Reshaping an antibody against a haloacid dehalogenase superfamily protein

The target is an Alphaproteobacteria protein of the haloacid dehalogenase superfamily, subfamily IA, variant 3 with third motif having DD or ED: MTIKAVLWDMDGTLADSEHIAVEALRLAMVEAGLQVPDDLYETVVGCAADDLYHRFVRDLGLSLPPVVWEQRKHAGYFAAIGGLRGFEDALATWRRFEAAGIAQAVVSNSDRMIVDANLRAIGLSRPGLISVSRNDLRQGKPAAEGYLRALWLLDCTPDQAVVVEDSASGAAAGLAAGIRTVFVPHATVAAPAGVEALTDMAALERLVLP

The starting antibody Fv, numbered sequentially along each chain, is: VH: QVQLQESGPGLVKPSETLSLTCTVSGFFSRDYYWHWVRQAPGKGLEWLGVIDYSGSTKYNTPFTSRLTISVDTSKNQFSLKLSSVTAADTAVYYCARNKRSTLAHWGQGTLVTVSS VL: EIVLTQSPDFQSVTPKEKVTITCRASQSVFPFLHWYQQKPDQSPKLLIKHIFQLESGIPSRFSGSGSGTDFTLTINSLEAEDAATYYCQQTMSYPYTFGQGTKLEIK

Modelled complex:
Amino acid sequence: MTIKAVLWDMDGTLADSEHIAVEALRLAMVEAGLQVPDDLYETVVGCAADDLYHRFVRDLGLSLPPVVWEQRKHAGYFAAIGGLRGFEDALATWRRFEAAGIAQAVVSNSDRMIVDANLRAIGLSRPGLISVSRNDLRQGKPAAEGYLRALWLLDCTPDQAVVVEDSASGAAAGLAAGIRTVFVPHATVAAPAGVEALTDMAALERLVLP
Amino acid sequence: QVQLQESGPGLVKPSETLSLTCTVSGFFSRDYYWHWVRQAPGKGLEWLGVIDYSGSTKYNTPFTSRLTISVDTSKNQFSLKLSSVTAADTAVYYCARNKRSTLAHWGQGTLVTVSS
Amino acid sequence: EIVLTQSPDFQSVTPKEKVTITCRASQSVFPFLHWYQQKPDQSPKLLIKHIFQLESGIPSRFSGSGSGTDFTLTINSLEAEDAATYYCQQTMSYPYTFGQGTKLEIK
Repeated sequence: MTIKAVLWDMDGTLADSEHIAVEALRLAMVEAGLQVPDDLYETVVGCAADDLYHRFVRDLGLSLPPVVWEQRKHAGYFAAIGGLRGFEDALATWRRFEAAGIAQAVVSNSDRMIVDANLRAIGLSRPGLISVSRNDLRQGKPAAEGYLRALWLLDCTPDQAVVVEDSASGAAAGLAAGIRTVFVPHATVAAPAGVEALTDMAALERLVLP
Repeated sequence: QVQLQESGPGLVKPSETLSLTCTVSGFFSRDYYWHWVRQAPGKGLEWLGVIDYSGSTKYNTPFTSRLTISVDTSKNQFSLKLSSVTAADTAVYYCARNKRSTLAHWGQGTLVTVSS
Repeated sequence: EIVLTQSPDFQSVTPKEKVTITCRASQSVFPFLHWYQQKPDQSPKLLIKHIFQLESGIPSRFSGSGSGTDFTLTINSLEAEDAATYYCQQTMSYPYTFGQGTKLEIK
């Protein structure tokens, strides 16, 4: 059946934001007076934020309450956002879908402030752009809620859409929503079962465009 | 302002093929999906299937062996053929359109009676 | 396939009464459940999409609610013109399915 909507993950799919998030963390650690490991990137990649907070309290003497720590990390993120770039082939594909009248939305486990800042920084922000942030949801990925909400906002059914992801939890969310789910070619982990790994963005364009 | 109009024979003999055409006035483009729904006398609505602009189809499970839906984009028409009909296929047949999630536009329906 | 079961099949109601019609799905269809009205000898008419969104031109006495597998159409203060058969429909997955219908008549 004809695809009418593309539902995009943000971080790792549209926005090349991992190194910005690590820099934000480094800045927050420096401001809090913590020692910063010289291998910070390797130390924190793949860690859940709560686990990382508790490790820093236990091992590095972090004394800030969780909400203050999150505020410091957000401040560091905004200080580093000037370095944020999008994945250029994904952004070019987004613009081709836009020109063809394909409905598009962004679905992210990030909070509203980060989603809006990232979309502005990578040049996708505009009036009427649909984005679903963690703040809009009772359950984030891997739950289906975010992608189902995006479908509802676009007035589309699951069979009319495709989910574009880079992560196992995001792919699980797309599959749980009953939506065909694909992995971007720049994903750094293997596509889960039931998820098509794209060889390039042109493969997605052939799937969506007539 | 789209209008859909069903047409075809109102009487079909058992074992023959029921054939209907839906003529669309207004927008007929790749943005739309075209459905057939039927309603036996005194009974509820039964979704039969859908076709898109490219000719891709989905059929309700009981009908997969007997039903063909087709589209003629040059005539703004889509069609239904139901083979090997019986009295159980007597119904009002509706064509309907959706652009998005719901069937907001329906034809007026045409009664097809299967009788010898 | 997703089965939709409506209740009741038939209801005789007094004008101005509140009417409730239920639709139960065999698996989750949230939020892709819709309501149609069909008056005698007429085509079905879309009333409510996505559980609670009234279509343009539908009176505010109609409302929808529900989640997951359980959904409700409510008519506050029934009017004589509301005598009709009401159907729920799911568009979560193919094949799209309708409930069996609920016929409302005026006492």

All structures and binding effects here are model predictions, and experiments might show something different.

What does light-chain p.Tyr94Phe do in CDR-L3? It ranks better and becomes the working design. The ring still lies against target Asp159 but gives up its hydrogen bond there. That bond seems dispensable, perhaps because light-chain Tyr96 also bonds to this aspartate.

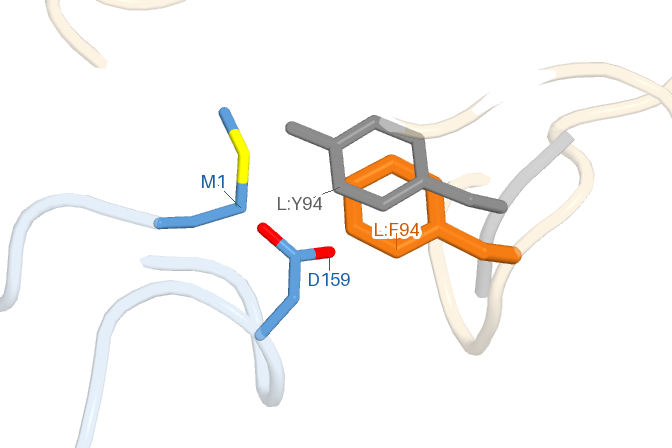
Light-chain p.Tyr94Phe beside target Met1 and Asp159, with the old side chain gray, the new one orange and target residues blue. Each close-up shows one of several predicted models, with close polar atoms joined by dashes; the text follows the consensus of the predictions, so the two can differ.

How do heavy-chain p.Asp31Gly and p.Ser101Leu fare with light-chain p.Phe32His? They rank far worse and are dropped. Previously, heavy-chain Asp31 and Ser101 hydrogen-bonded to target Lys4 and Asp155 respectively, while light-chain Phe32 rested on target Leu151, Thr157 and Pro158. The variant cannot be placed reliably on the target, so no new contacts can explain the loss.

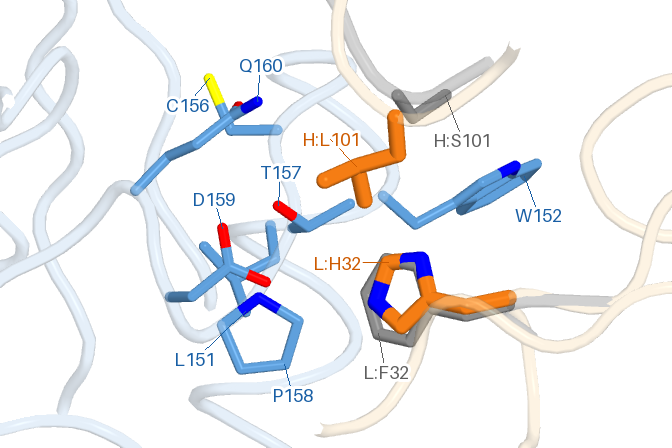
Light-chain p.Phe32His and heavy-chain p.Ser101Leu laid onto the earlier pose, near target Leu151, Trp152 and Cys156 through Gln160.

What about light-chain p.Met92Phe alone? The predicted effect is negative, so methionine stays. Either side chain touches target Leu148, and the ring finds no additional partner. The contacts leave the decline unexplained.

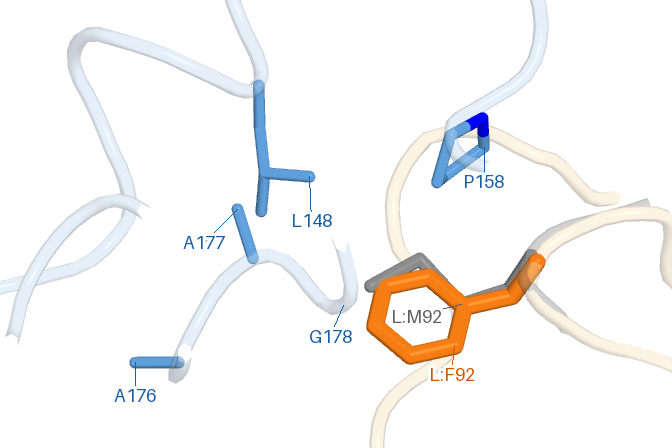
Light-chain p.Met92Phe with target Leu148, Pro158 and Ala176 through Gly178.

What happens when light-chain p.Met92Phe comes with light-chain p.Pro31Phe and heavy-chain p.Tyr33Asp? This variant ranks better, and all three mutations enter the working design. In CDR-H1, Asp33 trades tyrosine's broad packing and its bond to the target Thr2 backbone for a salt bridge with target Lys4. In CDR-L1, Phe31 covers target Leu148 and Trp152, where proline reached only Trp152. Light-chain Phe92 now sits against target Pro158, Ala177 and Gly178. Charge pairing and fuller coverage of a hydrophobic helix face plausibly help, but no single mutation can take the credit.

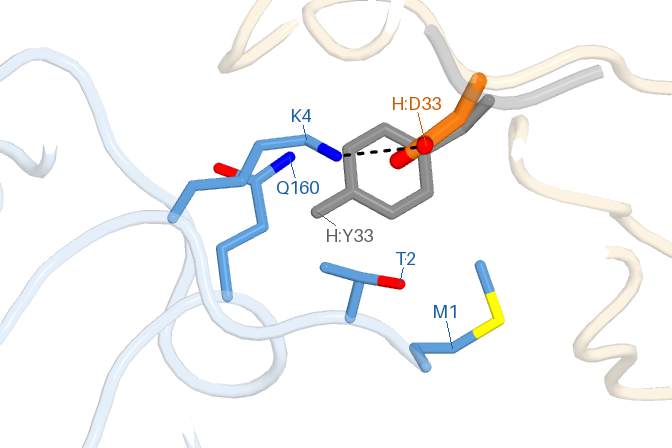
Heavy-chain p.Tyr33Asp with target Met1, Thr2, Lys4 and Gln160.

Where do heavy-chain p.Asp31Pro and p.Ser56Tyr lead, together with light-chain p.Tyr96Asp? To a far worse rank, so none is kept. The antibody adopts a different pose, with the new residues meeting target His186, Glu88 and Arg85 respectively. Heavy-chain Ser56 had held target Met1, and light-chain Tyr96 had bonded to target Thr157 and Asp159. An aspartate facing Asp159 would be repelled, which may disfavor the original site.

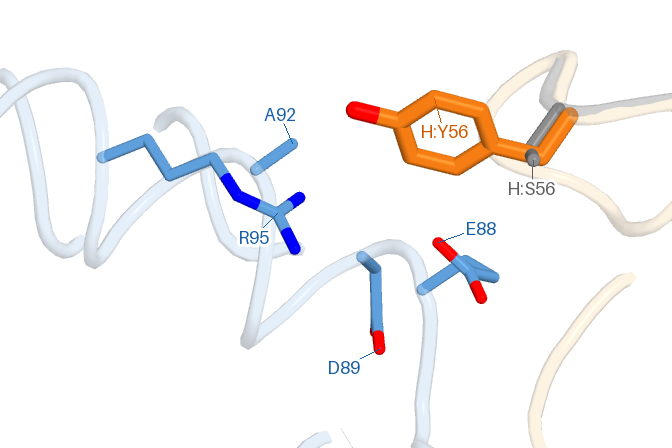
Heavy-chain p.Ser56Tyr with the old binder laid onto the new pose, near target Glu88, Asp89, Ala92 and Arg95.

How does heavy-chain p.Asp52Gly combine with light-chain p.Phe32Asn and p.Phe92Trp? The predicted effect is strongly negative, and the working design stands. Glycine cannot reproduce the hydrogen bonds from heavy-chain Asp52 to target Thr2. The pose changes too, bringing light-chain Asn32 to target Thr43 and light-chain Trp92 to a patch around target Pro37. Removing two anchors at once may explain the move.

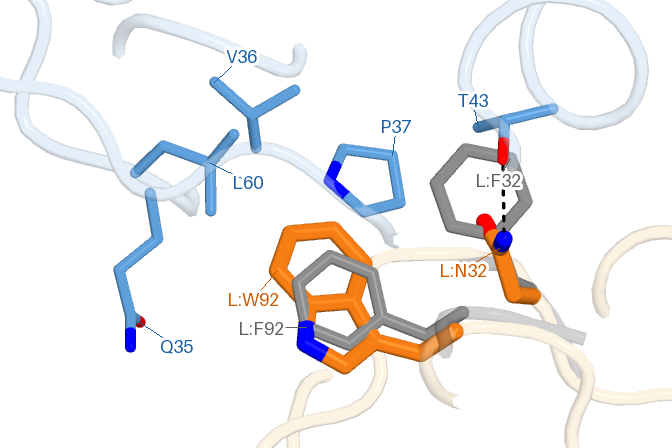
Light-chain p.Phe92Trp and p.Phe32Asn with the old binder laid onto the new pose, near target Gln35, Val36, Pro37, Thr43 and Leu60.

What follows from heavy-chain p.Asp33Trp and p.Lys58Glu plus light-chain p.Gln53Glu? The variant ranks worse and is set aside. Heavy-chain Trp33 spreads over target Met1, Lys4, Asp159 and Gln160 but forfeits the salt bridge. Heavy-chain Glu58 stays on target Met1, and light-chain Glu53 hydrogen-bonds to target Trp152, which glutamine leaned against. The extra packing may not repay the lost charge pair, though either glutamate could also contribute.

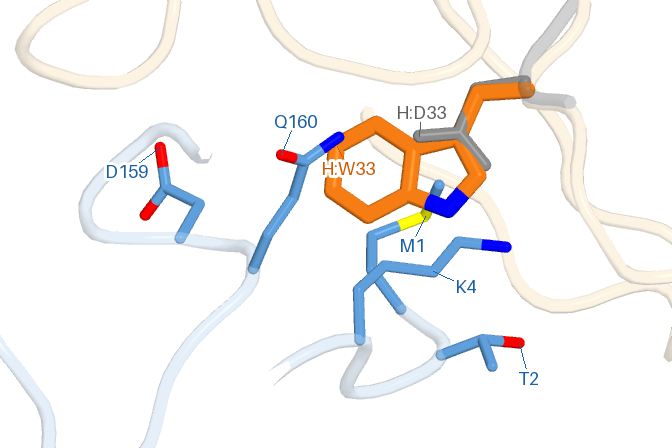
Heavy-chain p.Asp33Trp with target Met1, Thr2, Lys4, Asp159 and Gln160.

What does light-chain p.Phe32His do by itself? It ranks far worse, so phenylalanine remains. Histidine still touches target Leu151 and Pro158 but loses Thr157, and light-chain Phe92 slips off target Gly178. A smaller, more polar ring apparently suits this largely nonpolar spot poorly. This mutation could also account for much of the decline in the earlier variant containing it.

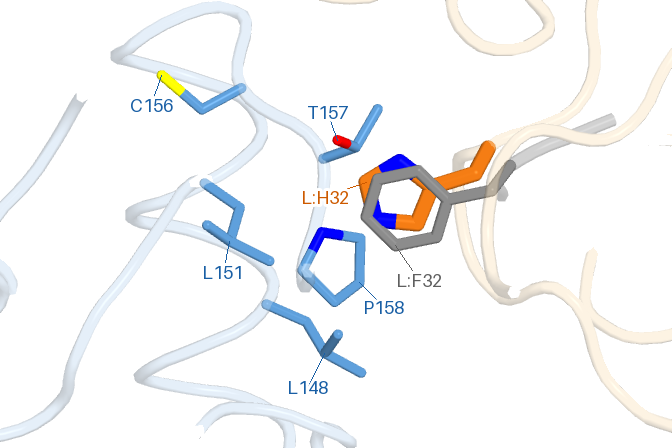
Light-chain p.Phe32His with target Leu148, Leu151, Cys156, Thr157 and Pro158.

And if heavy-chain p.Asp33Trp accompanies light-chain p.Thr91Val and p.Tyr96Arg? The predicted effect is about neutral, and nothing carries forward. Tryptophan again replaces the bridge to target Lys4 with packing. Light-chain Val91 meets target Thr157 more fully than threonine did, while light-chain Arg96 exchanges tyrosine's hydrogen bonds for a salt bridge with target Asp159. Gains and losses may cancel.

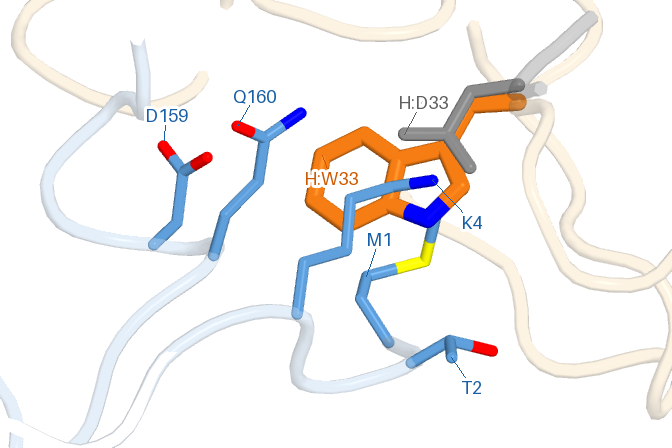
Heavy-chain p.Asp33Trp in this combination, among target Met1, Thr2, Lys4, Asp159 and Gln160.

How does heavy-chain p.Asp31Gln fare alongside light-chain p.Phe92Asn and p.Phe94Lys? The set ranks far worse and is discarded. Heavy-chain position 31 only grazes target Lys4 either way. Light-chain Asn92 loses nearly all the ring's contact with target Pro158, Ala177 and Gly178. Light-chain Lys94 pairs with target Asp159 but leaves Met1. A new salt bridge seems insufficient to replace this aromatic packing.

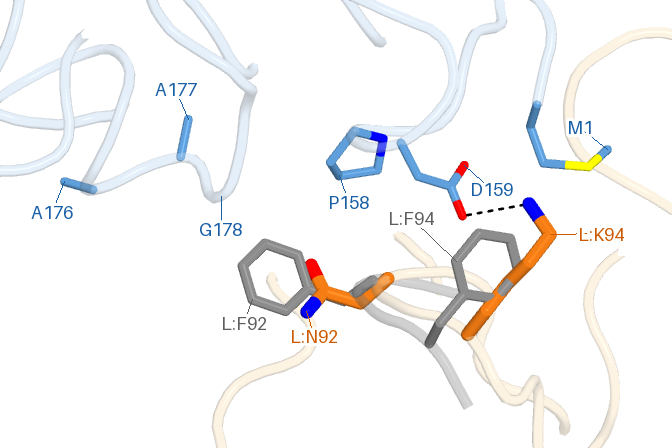
Light-chain p.Phe92Asn and p.Phe94Lys with target Met1, Pro158, Asp159 and Ala176 through Gly178.

What comes of heavy-chain p.Ser56Asp and p.Arg100Gly with light-chain p.Tyr96Arg? The predicted effect is positive, making this the working design. Light-chain Arg96 keeps a hydrogen bond to target Thr157 and turns the one to Asp159 into a salt bridge. In CDR-H3, Gly100 sheds arginine's contact with target Asp155 and Cys156 but preserves the backbone bond to target Gln160. Heavy-chain Asp56 remains against target Met1 without serine's hydrogen bond. Pairing with Asp159 while retaining the aromatic rings may be the advantage, although the mutations are not separated.

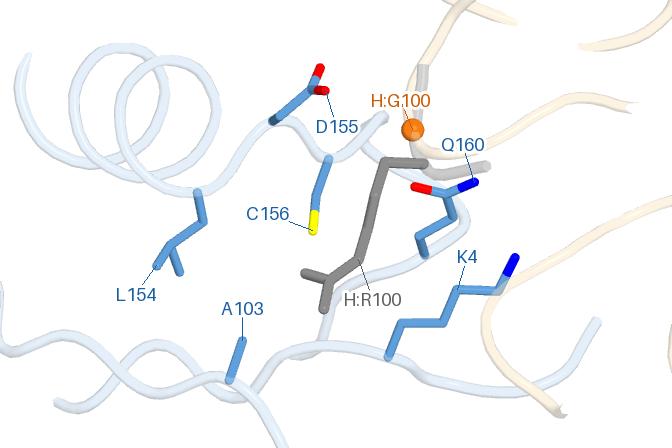
Heavy-chain p.Arg100Gly with target Lys4, Ala103, Leu154, Asp155, Cys156 and Gln160.

What if heavy-chain p.Tyr32Phe and p.Asp52Tyr join the light-chain reversion p.Arg96Tyr? The result ranks far worse and is not adopted. Heavy-chain position 32 stays marginal to the interface. Heavy-chain Tyr52 lies against target Met1 and Thr2 but lacks aspartate's hydrogen bonds to Thr2, and light-chain Tyr96 offers target Asp159 only a hydrogen bond. Either loss could matter.

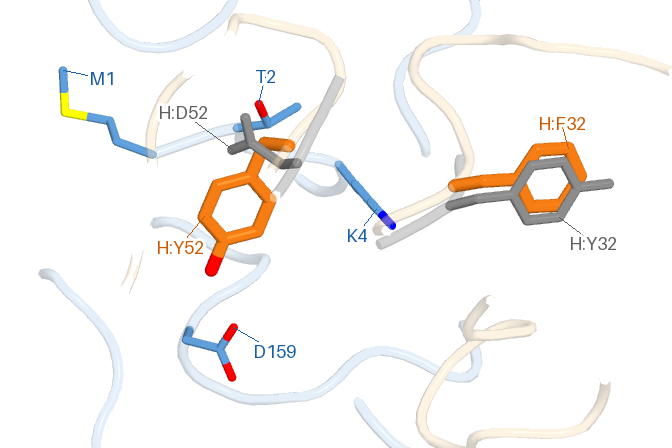
Heavy-chain p.Asp52Tyr and p.Tyr32Phe with target Met1, Thr2, Lys4 and Asp159.

How do light-chain p.Phe32Leu, p.Phe92Trp and p.Phe94Pro work together? They rank worse, leaving the working design intact. Tryptophan adds contact with target Leu148, but leucine misses target Leu151 and proline misses target Met1. Light-chain Arg96 also loses its salt bridge. All three replacements are largely nonpolar, suggesting that shape and reach matter too.

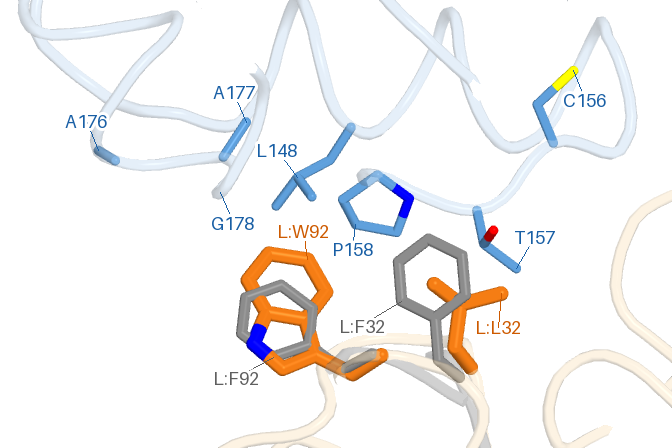
Light-chain p.Phe92Trp and p.Phe32Leu with target Leu148, Thr157, Pro158, Ala177 and Gly178.

What does the heavy-chain charge reversal p.Lys58Glu do alone? The rank is essentially unchanged, and lysine is retained. Both side chains rest against target Met1 without a salt bridge, so charge seems unimportant at this CDR-H2 position.

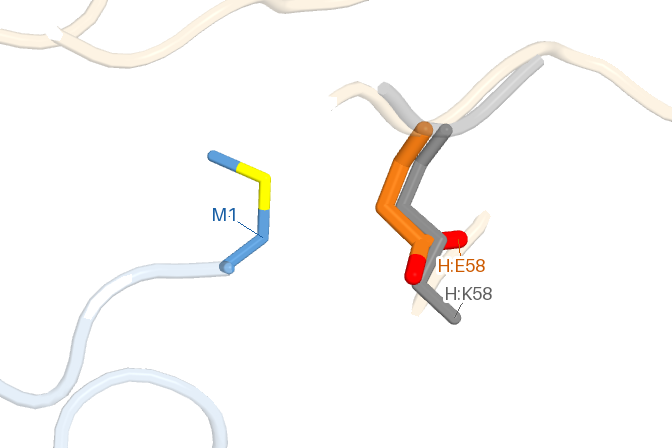
Heavy-chain p.Lys58Glu beside target Met1.

The best design overall carries heavy-chain p.Tyr33Asp, p.Ser56Asp and p.Arg100Gly with light-chain p.Pro31Phe, p.Met92Phe, p.Tyr94Phe and p.Tyr96Arg. It ranks far better than the start, and its interface is confidently predicted.

Its sequence is: VH: QVQLQESGPGLVKPSETLSLTCTVSGFFSRDYDWHWVRQAPGKGLEWLGVIDYSGDTKYNTPFTSRLTISVDTSKNQFSLKLSSVTAADTAVYYCARNKGSTLAHWGQGTLVTVSS VL: EIVLTQSPDFQSVTPKEKVTITCRASQSVFFFLHWYQQKPDQSPKLLIKHIFQLESGIPSRFSGSGSGTDFTLTINSLEAEDAATYYCQQTFSFPRTFGQGTKLEIK

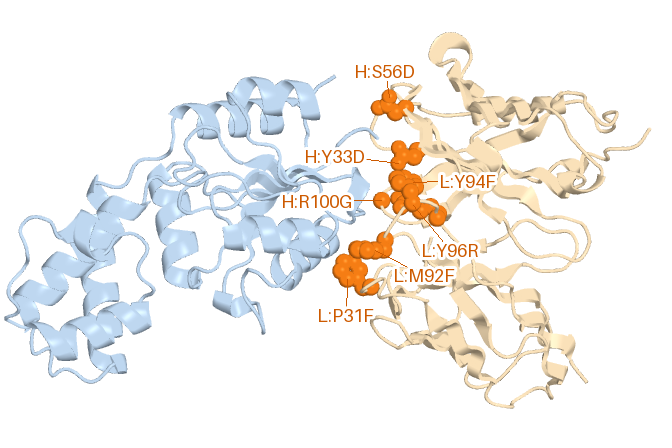
The whole final complex, with the target pale blue, the binder pale orange and side chains that differ from the start as orange spheres.

Against this target, the predictions favor an aromatic light-chain surface: Phe31 over target Leu148, Leu151 and Trp152, Phe32 over target Leu151, Thr157 and Pro158, Phe92 over target Pro158, Ala177 and Gly178, and Phe94 against target Met1 and Asp159. Single mutations support light-chain Phe32 and Phe94 most directly, while Phe92 appears in an improvement only with other changes.

Around those rings, the predictions favor matched polar partners: light-chain Arg96 for target Asp159, heavy-chain Asp33 for target Lys4, and heavy-chain Asp52 for target Thr2, all inferred from combined mutations. Heavy-chain position 58 accepts either charge. The predictions disfavor variants that put small polar residues at light-chain positions 32 or 92, place an acid opposite target Asp159, or remove the hydrogen bonds made by heavy-chain Asp52.